Student: The target is dihydroorotate dehydrogenase from Bacillota, or possibly one domain of it: MSVFVVGGDRIQTIKENLKEMGFNKISHVTGRRTRHRKIQVPTNTDLVLILTDYVGHTVVESIKEQSKSQNTRIVYSRRAWTSIEKTLKNTIGEN

The starting binder is an antibody Fv: VH: QVQLVQSGAEVKKPGASVKVSCKAFGYILKYSLIHWVRQAPGQGLEWVGWILRKFGQTNYAQKFQGRVTMTRDTSISTAYMELSRLRSDDTAVYYCARSLLYPLYLGIWGQGTMVTVSS VL: DIQMTQSPSSVSASVGDRVTIACRASESVGDKLNWYQQRPGKAPQLLIYAASTLQSGVPSRFSGSGSGTDFTLTINSLQPEDFATYYCQQSDIRSWTFGGGTKLEIK

In silico complex, binder last:
């Protein structure tokens, strides 16, 4: 299961917790600068996680377009792991 | 690399309770679900419920609500299923199995525990 | 909850045959359907998840197809070790339901 994380500068704790949920392929980019508008969603990405606190609007729109053409699910969360945890539990693995 | 080893066979009378254990060897991920699935002799598979390892949160099949309790002790990597007010039709092999939150399938199974309920 | 109906309940076949097993859900499950093999006296083993993805180590003679409500497991060129019972299962975290099983017997 693969996830593409967009946003945040240092996400080592987020990566470790995503592995604990069953994601074994984790890609990450920061999303603050307009030069990042050329960011490509990796092929065979199962989920895109956008960290809303730190992502430029142009980057978000580019990711939305790419994810739609690839039929890839996008979820949005604040950077805090407790927020990501709740979002992922509610979005794919509901209790 | 992860193995689930279950407690031994049990023989019980109607009205009693049984508690089956499932010990994990190897590293089990903290967001793992431990499921319990039973199989009566000559019958198919029936899902009993799961426990989420990290929080101890449970979800039971409606048929077992009020009779089943699932717990875990993370310090010894062990999950438990207790079934109360046993009836003869609870006679089955009880399996534990592990899924992750992503993806949702039962990739690792215990060896099964035979529970026999007879008068 | 979602009911899973498997057909046939049993099938008799020879080594080298092609066998098809059907599974129908009472409501759409998308691609969230798994297939398991159970040999006599053994725990079930995962064959296929997400309708069509082979688990690591499963021979390529196994394939799964379908989405929504109608799913198929196909075994091409049966081998002696393939004579077992097969179960489909929908994987909704809220409620997990197995099909009734299909017993594949040697002719």
């Amino acid at each position: 299961m693969s996830v593409f994380v967009v946003g945040g500068d240092r996400i080592q704790t987020i990566k470790e917790n995503l592995k604990e949920m069953g994601f074994n392929k984790i890609s990450h980019v920061t999303g603050r600068r307009t030069r990042h508008r050329k960011i490509q969603v990796p092929t065979n990405t199962d989920l895109v996680l956008i960290l809303t606190d730190y992502v430029g609007h142009t980057v978000v729109e580019s990711i939305k377009e790419q994810s739609k053409s690839q039929n890839t699910r996008i979820v949005y969360s604040r950077r805090a792991w407790t927020s990501i945890e709740k979002t992922l539990k509610n979005t794919i693995g509901e209790n | 690399q992860v193995q689930l080893v279950q407690s031994g066979a049990e023989v019980k009378k109607p009205g009693a309770s049984v508690k089956v254990s499932c010990k994990a060897f190897g590293y089990i991920l903290k967001y793992s679900l431990i499921h319990w699935v039973r199989q009566a002799p000559g019958q198919g598979l029936e899902w009993v419920g799961w426990i989420l390892r990290k929080f101890g949160q449970t979800n039971y099949a409606q048929k077992f609500q009020g009779r089943v309790t699932m717990t875990r002790d993370t310090s010894i990597s062990t999950a438990y299923m207790e079934l109360s007010r046993l009836r003869s039709d609870d006679t089955a092999v009880y399996y534990c199995a592990r899924s992750l939150l992503y993806p949702l399938y039962l990739g690792i199974w215990g060896q099964g525990t035979m529970v026999t309920v007879s008068s | 909850d979602i009911q899973m109906t498997q057909s046939p309940s049993s099938v008799s076949a020879s080594v080298g045959d092609r066998v098809t097993i059907a599974c129908r859900a009472s409501e759409s499950v998308g691609d969230k359907l798994n297939w398991y093999q159970q040999r006599p006296g053994k725990a079930p083993q995962l064959l296929i998840y997400a309708a069509s993805t082979l688990q690591s180590g499963v021979p390529s003679r196994f394939s799964g197809s379908g989405s929504g409500t109608d799913f198929t497991l196909t075994i091409n060129s049966l081998q002696p070790e393939d004579f077992a019972t097969y179960y489909c299962q929908q994987s909704d975290i809220r409620s997990w339901t197995f099909g009734g099983g299909t017993k594949l017997e040697i002719k």

Where do they meet?

Tutor: The site includes the target's helical residues N17, E20, M21, W81, E85, L88, K89 and T91, strand residue M1, and loop residues G22, F23, D46, I92, G93 and N95. Binder residues carry H: or L: for the heavy or light chain, each numbered sequentially. All structures and binding outcomes here are predictions, not measurements.

Student: Step 1 is H:Y31A + H:F55I + L:I93Q. H:Y31 lies against E20, M21, W81 and E85, hydrogen bonding to W81 and E85. H:F55 touches E85, and L:I93 touches G93. Would the variant bind better or worse than the start?

Tutor: Far worse, by prediction. It has no reliable pose, and the three substitutions' effects cannot be separated.

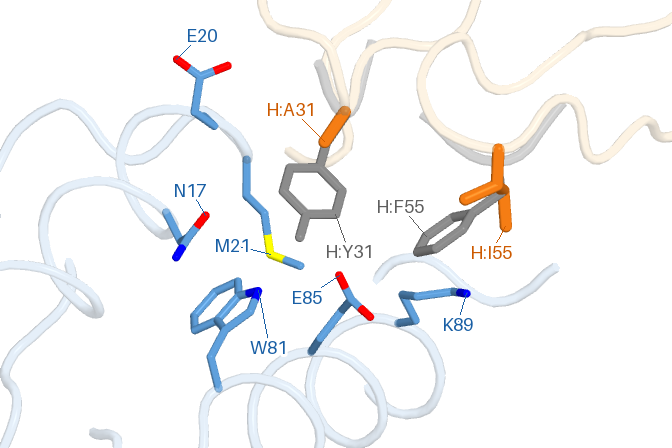
H:Y31A and H:F55I overlaid on the earlier pose near W81 and E85, with old side chains gray, new ones orange and target residues blue. Here and below, any dashes link polar atoms that lie close in one sampled model; some don't hold up in repeat predictions, and the text doesn't count them.

Student: Step 2 is H:Y31R alone, replacing that same tyrosine. Does it hold the target more tightly?

Tutor: Seemingly not; its predicted grip loosens greatly, leaving no dependable pose. Flexible, charged arginine probably cannot reproduce the ring's packing and the hydroxyl's hydrogen bonds, even with glutamates nearby.

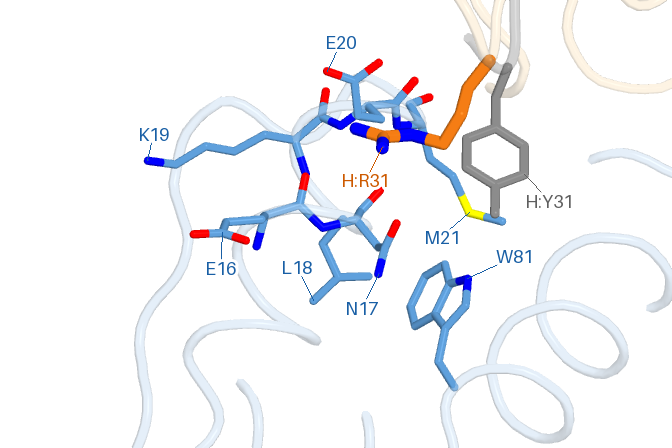
H:Y31R overlaid on the earlier pose near E20, M21 and W81.

Student: Step 3 is H:L29Y + H:Y31R, also replacing a leucine that rests on E20. Does this make a weaker binder?

Tutor: Yes, much weaker in the prediction, with its placement uncertain. H:Y31R could explain that alone, so this says little about H:L29Y.

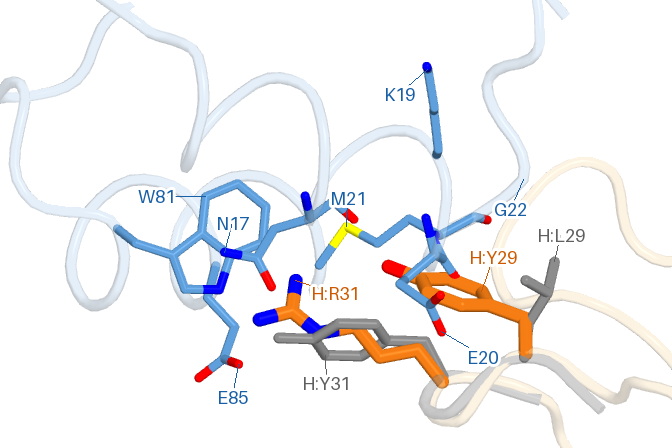
H:L29Y and H:Y31R overlaid on the earlier pose near E20, W81 and E85.

Student: Step 4 is H:L29K + H:Y31N + H:Y102L. Beyond the two positions just discussed, H:Y102 contacts M1, F23, L88 and I92, and hydrogen bonds to the backbones of M21 and L88. Positive, negative or null for affinity?

Tutor: Strongly negative, as computed. No trustworthy pose emerges, plausibly because two well-packed tyrosines disappear together.

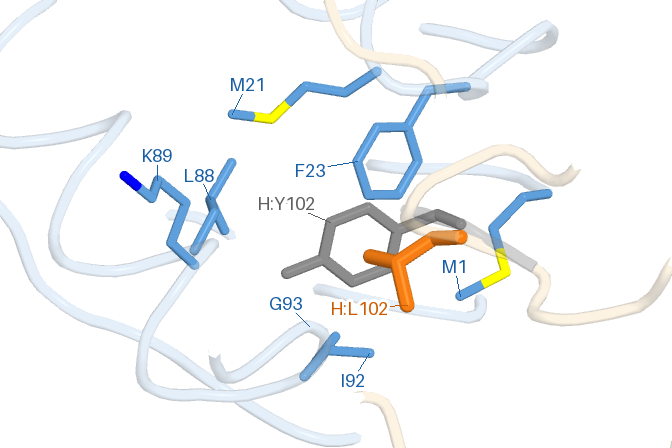
H:Y102L overlaid on the earlier pose near M1, F23 and L88.

Student: Step 5, H:K30R + H:Y31S + H:Y102F, changes both tyrosines and a lysine that hydrogen bonds to N17 and, through its backbone, E20. Would you call the result stronger or weaker?

Tutor: Far weaker, by prediction, and its contacts are unclear. Two substitutions are conservative, so I suspect the lost ring at H:31, though this step does not isolate it.

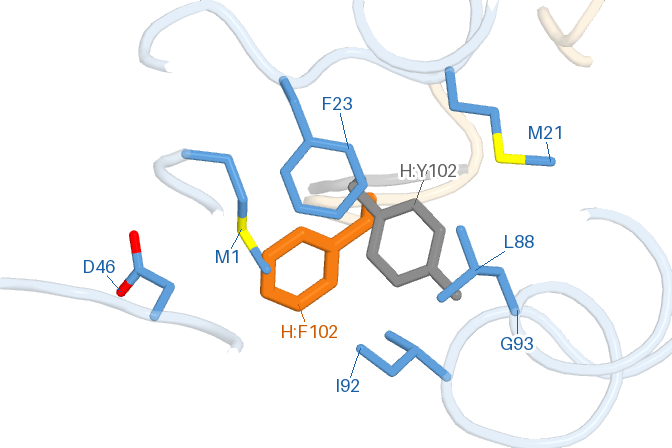
H:Y102F overlaid on the earlier pose near F23, L88 and I92.

Student: Step 6 is H:Y102L alone, replacing the ring against M1, F23, L88 and I92. Better or worse than the running best?

Tutor: Predicted to be worse, so the start remains the running best. The pose is uncertain, but leucine may be too short to cover the surface an aromatic ring reaches.

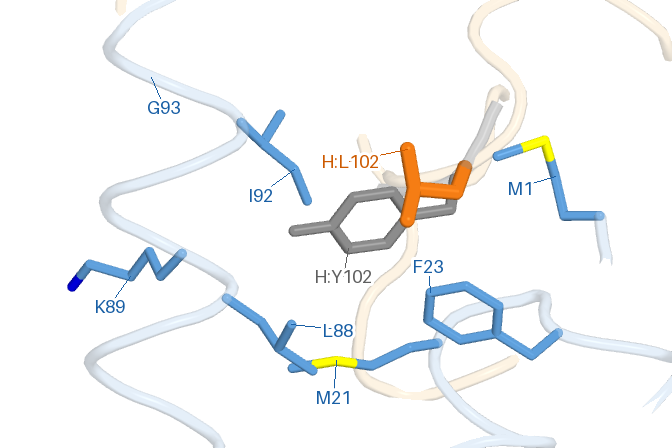
H:Y102L beside M1, F23, L88 and I92.

Student: Step 7 is H:L101M. The leucine only grazes M21 and I92. Does the variant hold on more tightly?

Tutor: Seemingly yes; it is predicted to bind better and becomes the running best. H:M101 nestles against M21, L88 and I92 and shares a backbone hydrogen bond with M21. Its unbranched chain probably fits this hydrophobic patch more easily. Elsewhere, L:K32 gains a salt bridge with D46 and L:R94 meets N95, while H:Y27 and H:K30 lose contacts with E20.

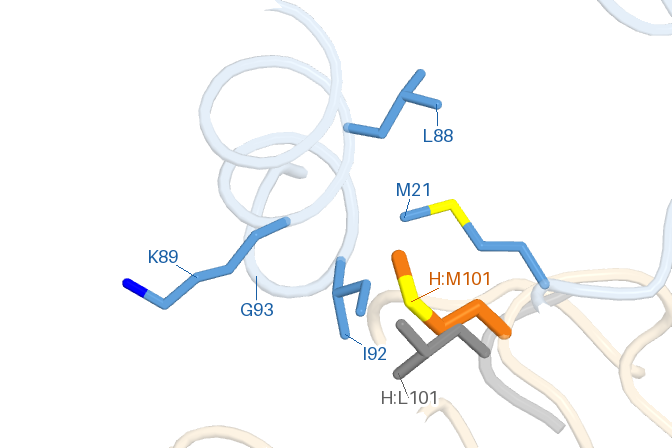
H:L101M beside M21, L88 and I92.

Student: Step 8 is H:Y31E + H:M101G + H:Y102I. It replaces that methionine, the tyrosine bonded to W81 and E85, and the tyrosine now against M1 and F23. Is this a weaker binder?

Tutor: Yes, far weaker as modelled, with no credible pose. Together the substitutions remove much hydrophobic surface, and glutamate may be repelled by E20 and E85.

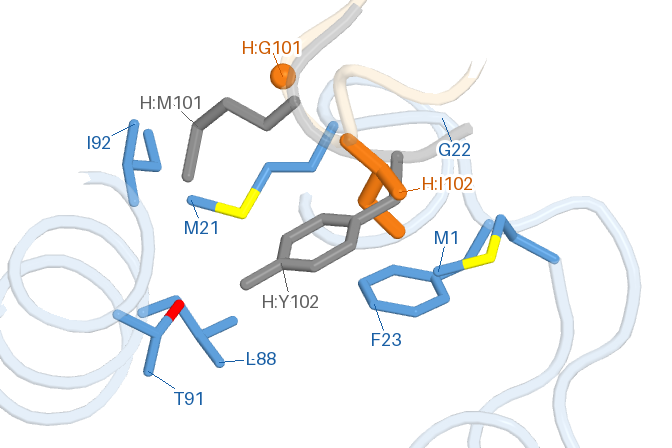
H:M101G and H:Y102I overlaid on the earlier pose near M21, F23 and L88.

Student: Step 9 is H:K30N + H:M101E. The lysine now just brushes N17 and E20, while the methionine lies against M21, L88 and I92. How would you rate it for affinity?

Tutor: Strongly negative, by prediction, and no pose is reliable. Placing a charge in a hydrophobic patch may be costly, but neither substitution is tested alone here.

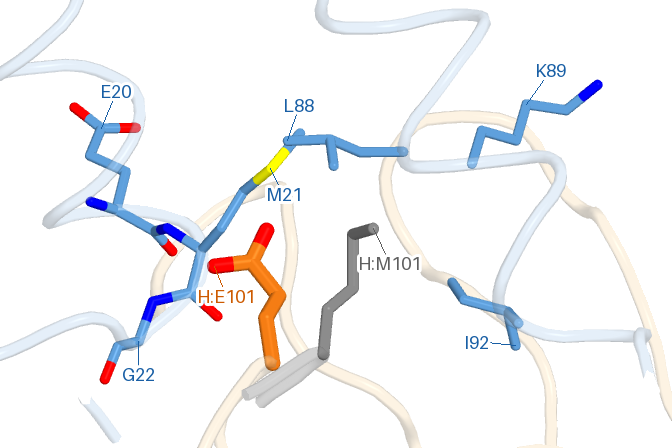
H:M101E overlaid on the earlier pose near M21, L88 and I92.

Student: Step 10 is L:D92A + L:I93S. The aspartate has no lasting target contact, and the isoleucine now touches I92. Stronger or weaker?

Tutor: Stronger, as computed, and both join the running best. L:A92 skims G93 and N95, and L:S93 skims G93. H:L104 gains contact with I92, while L:R94 loses its packing on N95. These light contacts do not clearly explain the gain.

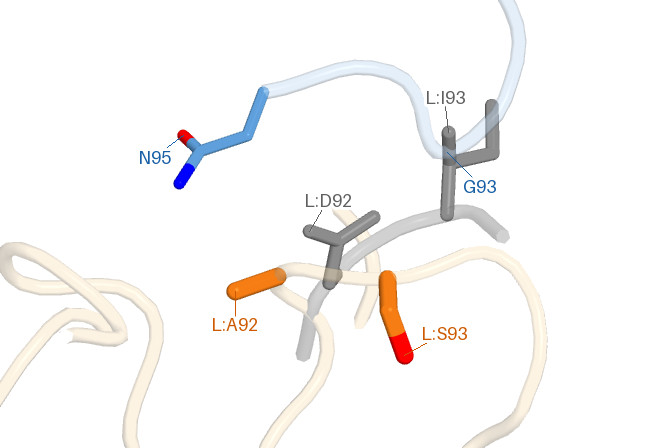
L:D92A and L:I93S near G93 and N95, with the old binder overlaid on the new pose.

Student: Step 11 is H:K30R + H:P103Q + L:K32Y. In the running best, H:K30 forms a salt bridge with E20, H:P103 touches M1, and L:K32 has no stable contact. Would it bind better or worse?

Tutor: Far better, by prediction, and all three carry forward. H:R30 keeps the salt bridge and hydrogen bonds to N17, while H:Q103 grazes M21 and G22. L:Y32 hydrogen bonds to D46 and rests on N95. Among other shifts, H:L104 reaches M1 and the L:S91 backbone bonds to N95, though H:M101 loses L88. Added polar contacts on both sides of the site may explain the gain, but no single substitution can take the credit.

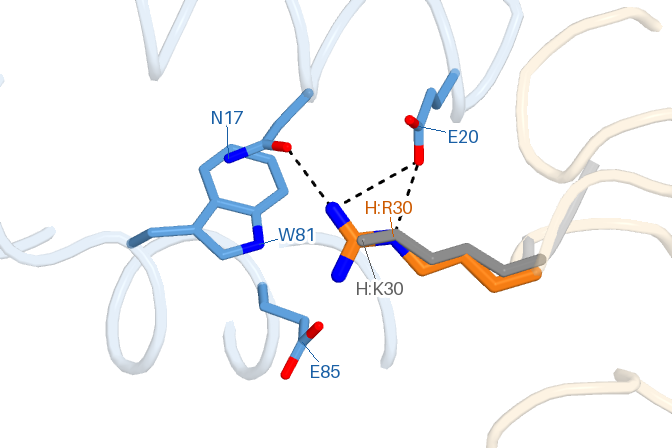
H:K30R beside N17 and E20.

Student: Step 12 is H:Y102F. The tyrosine now contacts M1, M21, F23 and L88, and its hydroxyl bonds to T91 and the L88 backbone. Does the grip tighten?

Tutor: Seemingly not; the predicted grip stays similar, and tyrosine is kept. Phenylalanine loses the hydroxyl's bonds but preserves the packing and a backbone bond to M21. Given leucine's earlier result, the ring probably matters more than the hydroxyl.

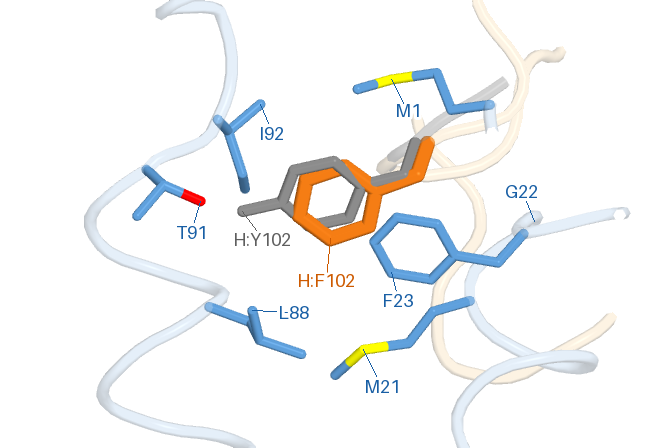
H:Y102F beside M1, F23, L88 and T91.

Student: Step 13 is H:M101E alone. The methionine currently touches M21, K89 and I92. Does this weaken the binder?

Tutor: No, predicted binding is essentially unchanged, and methionine stays. Glutamate retains the backbone bond to M21 and contact with I92, while H:L52 meets K89 and L:Y32 meets M1. The loss in step 9 may therefore reflect H:K30N, or an earlier design less tolerant of glutamate.

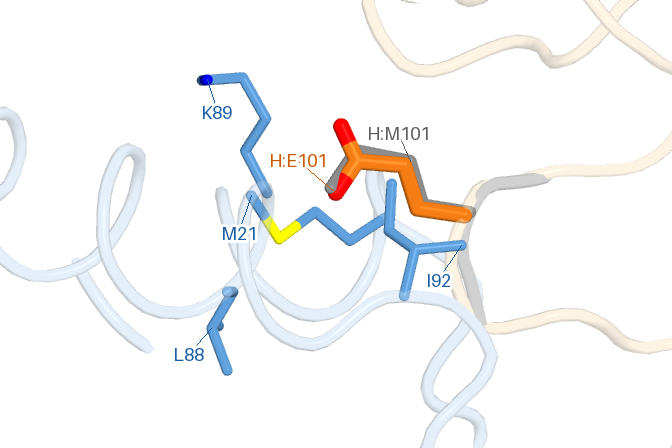
H:M101E beside M21, K89 and I92.

Student: Step 14 is L:R94Y. The arginine hydrogen bonds to the I92 backbone and lies against G93, sharing a backbone bond with it. Positive, negative or null?

Tutor: Most likely null for predicted affinity, so arginine remains. Tyrosine keeps the G93 contacts but drops the bond to I92, which suggests that bond contributes little.

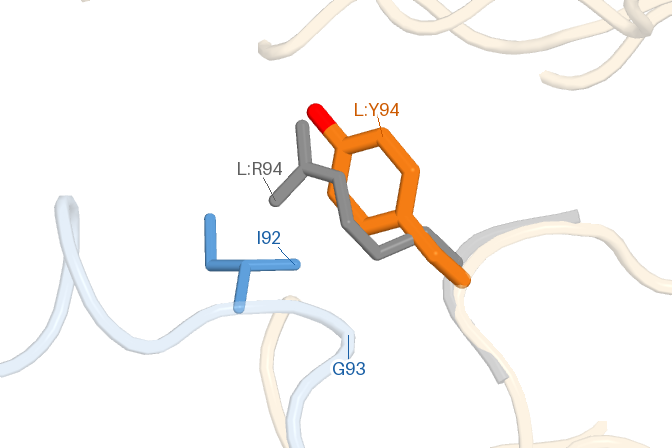
L:R94Y beside I92 and G93.

Student: Step 15 is H:Y31A + H:Q103S. The tyrosine still sits among E20, M21, W81 and E85, while the glutamine hardly reaches M21 and G22. Would you expect a stronger or weaker binder?

Tutor: Much weaker, by prediction, with no settled pose. Losing the tyrosine is the likelier cause, since alanine can replace neither its ring nor its hydroxyl.

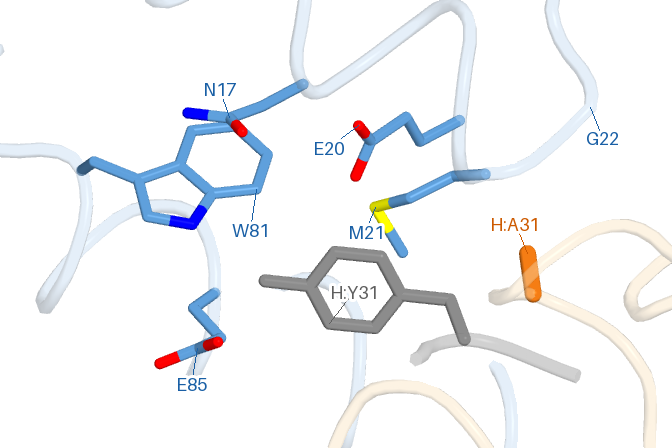
H:Y31A overlaid on the earlier pose near M21, W81 and E85.

Student: Step 16 is H:Q57Y + L:A92K. The glutamine rests on K89, and the alanine skims G93 and N95. Better or worse than the running best?

Tutor: Neither; computed binding is about the same, and the pair is not kept. L:K92 gains packing and backbone-mediated hydrogen bonds with N95, while H:Y57 only brushes K89. The effects may cancel, or both may be small.

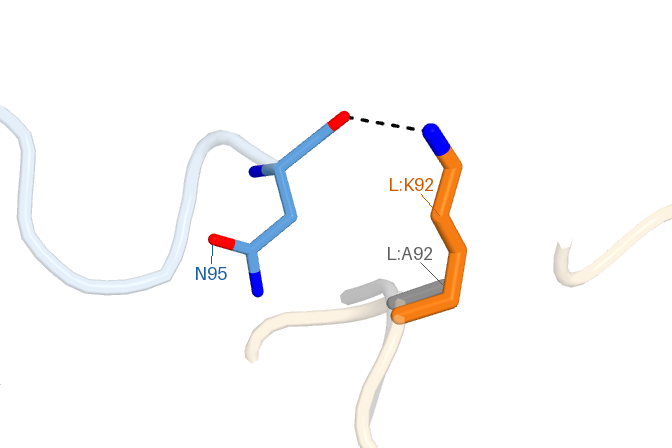
L:A92K beside N95.

Student: Step 17 is H:L29D + H:Y31S + H:L100I. H:L29 touches E20, H:Y31 bonds to W81 and E85, and H:L100 lies against M21 and G22. Does this hold on more tightly?

Tutor: Seemingly not; its modelled grip loosens sharply. H:S31 keeps only M21, H:D29 scarcely reaches E20, and H:I100 retains the leucine's contacts. Contacts with K89 and N95 also fall away elsewhere. The missing tyrosine probably dominates, perhaps compounded by aspartate's charge near E20.

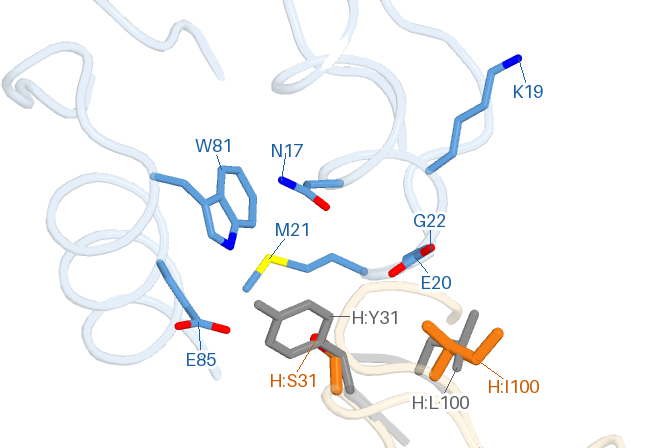
H:Y31S and H:L100I beside M21, G22, W81 and E85.

Student: Step 18 is H:L29Y alone, replacing the leucine against E20. Does it make a weaker binder?

Tutor: No, predicted binding is about the same, and leucine stays. Tyrosine makes only glancing contact with E20, so packing here seems to matter little.

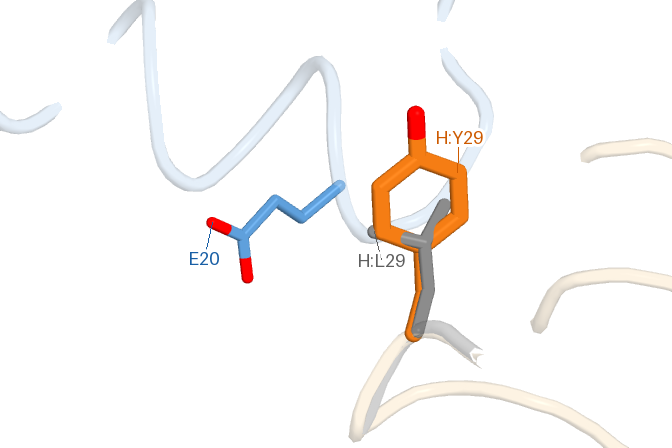
H:L29Y beside E20.

Student: Which design is best overall?

Tutor: The one from step 11, carrying H:K30R + H:L101M + H:P103Q + L:K32Y + L:D92A + L:I93S. It is predicted to bind far better than the start, with a confidently modelled interface: VH: QVQLVQSGAEVKKPGASVKVSCKAFGYILRYSLIHWVRQAPGQGLEWVGWILRKFGQTNYAQKFQGRVTMTRDTSISTAYMELSRLRSDDTAVYYCARSLMYQLYLGIWGQGTMVTVSS VL: DIQMTQSPSSVSASVGDRVTIACRASESVGDYLNWYQQRPGKAPQLLIYAASTLQSGVPSRFSGSGSGTDFTLTINSLQPEDFATYYCQQSASRSWTFGGGTKLEIK

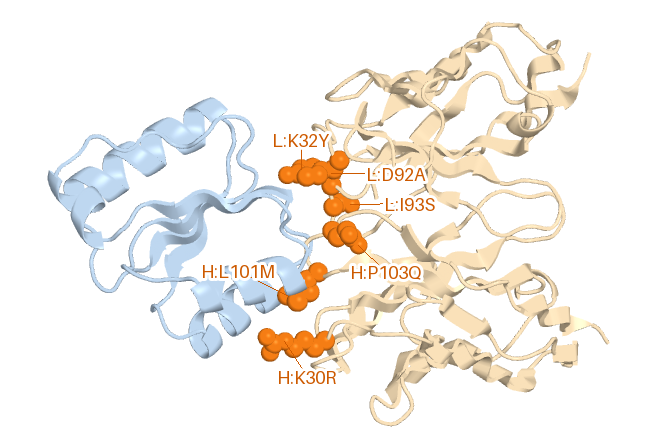
The final complex, with the target pale blue, the binder pale orange and side chains that differ from the start as orange spheres.

Student: What does this target want from a binder?

Tutor: The predictions favor two aromatic anchors. One is tyrosine at H:31, lying against E20 and M21 and hydrogen bonding to W81 and E85. The other is tyrosine or phenylalanine at H:102, covering M1, M21, F23 and L88. At H:101 they favor methionine over leucine, although glutamate, which keeps the backbone bond to M21, is tolerated in the best design.

Around that core, they favor arginine at H:30 by N17 and E20, glutamine at H:103 and tyrosine at L:32 by D46 and N95, taken as a set. Alanine at L:92 and serine at L:93 are favored as a pair, while H:29 and L:94 accept tyrosine without benefit.

Avoid leucine at H:102, be wary of H:K30N + H:M101E, and above all keep H:Y31: every variant lacking it is predicted to bind far worse.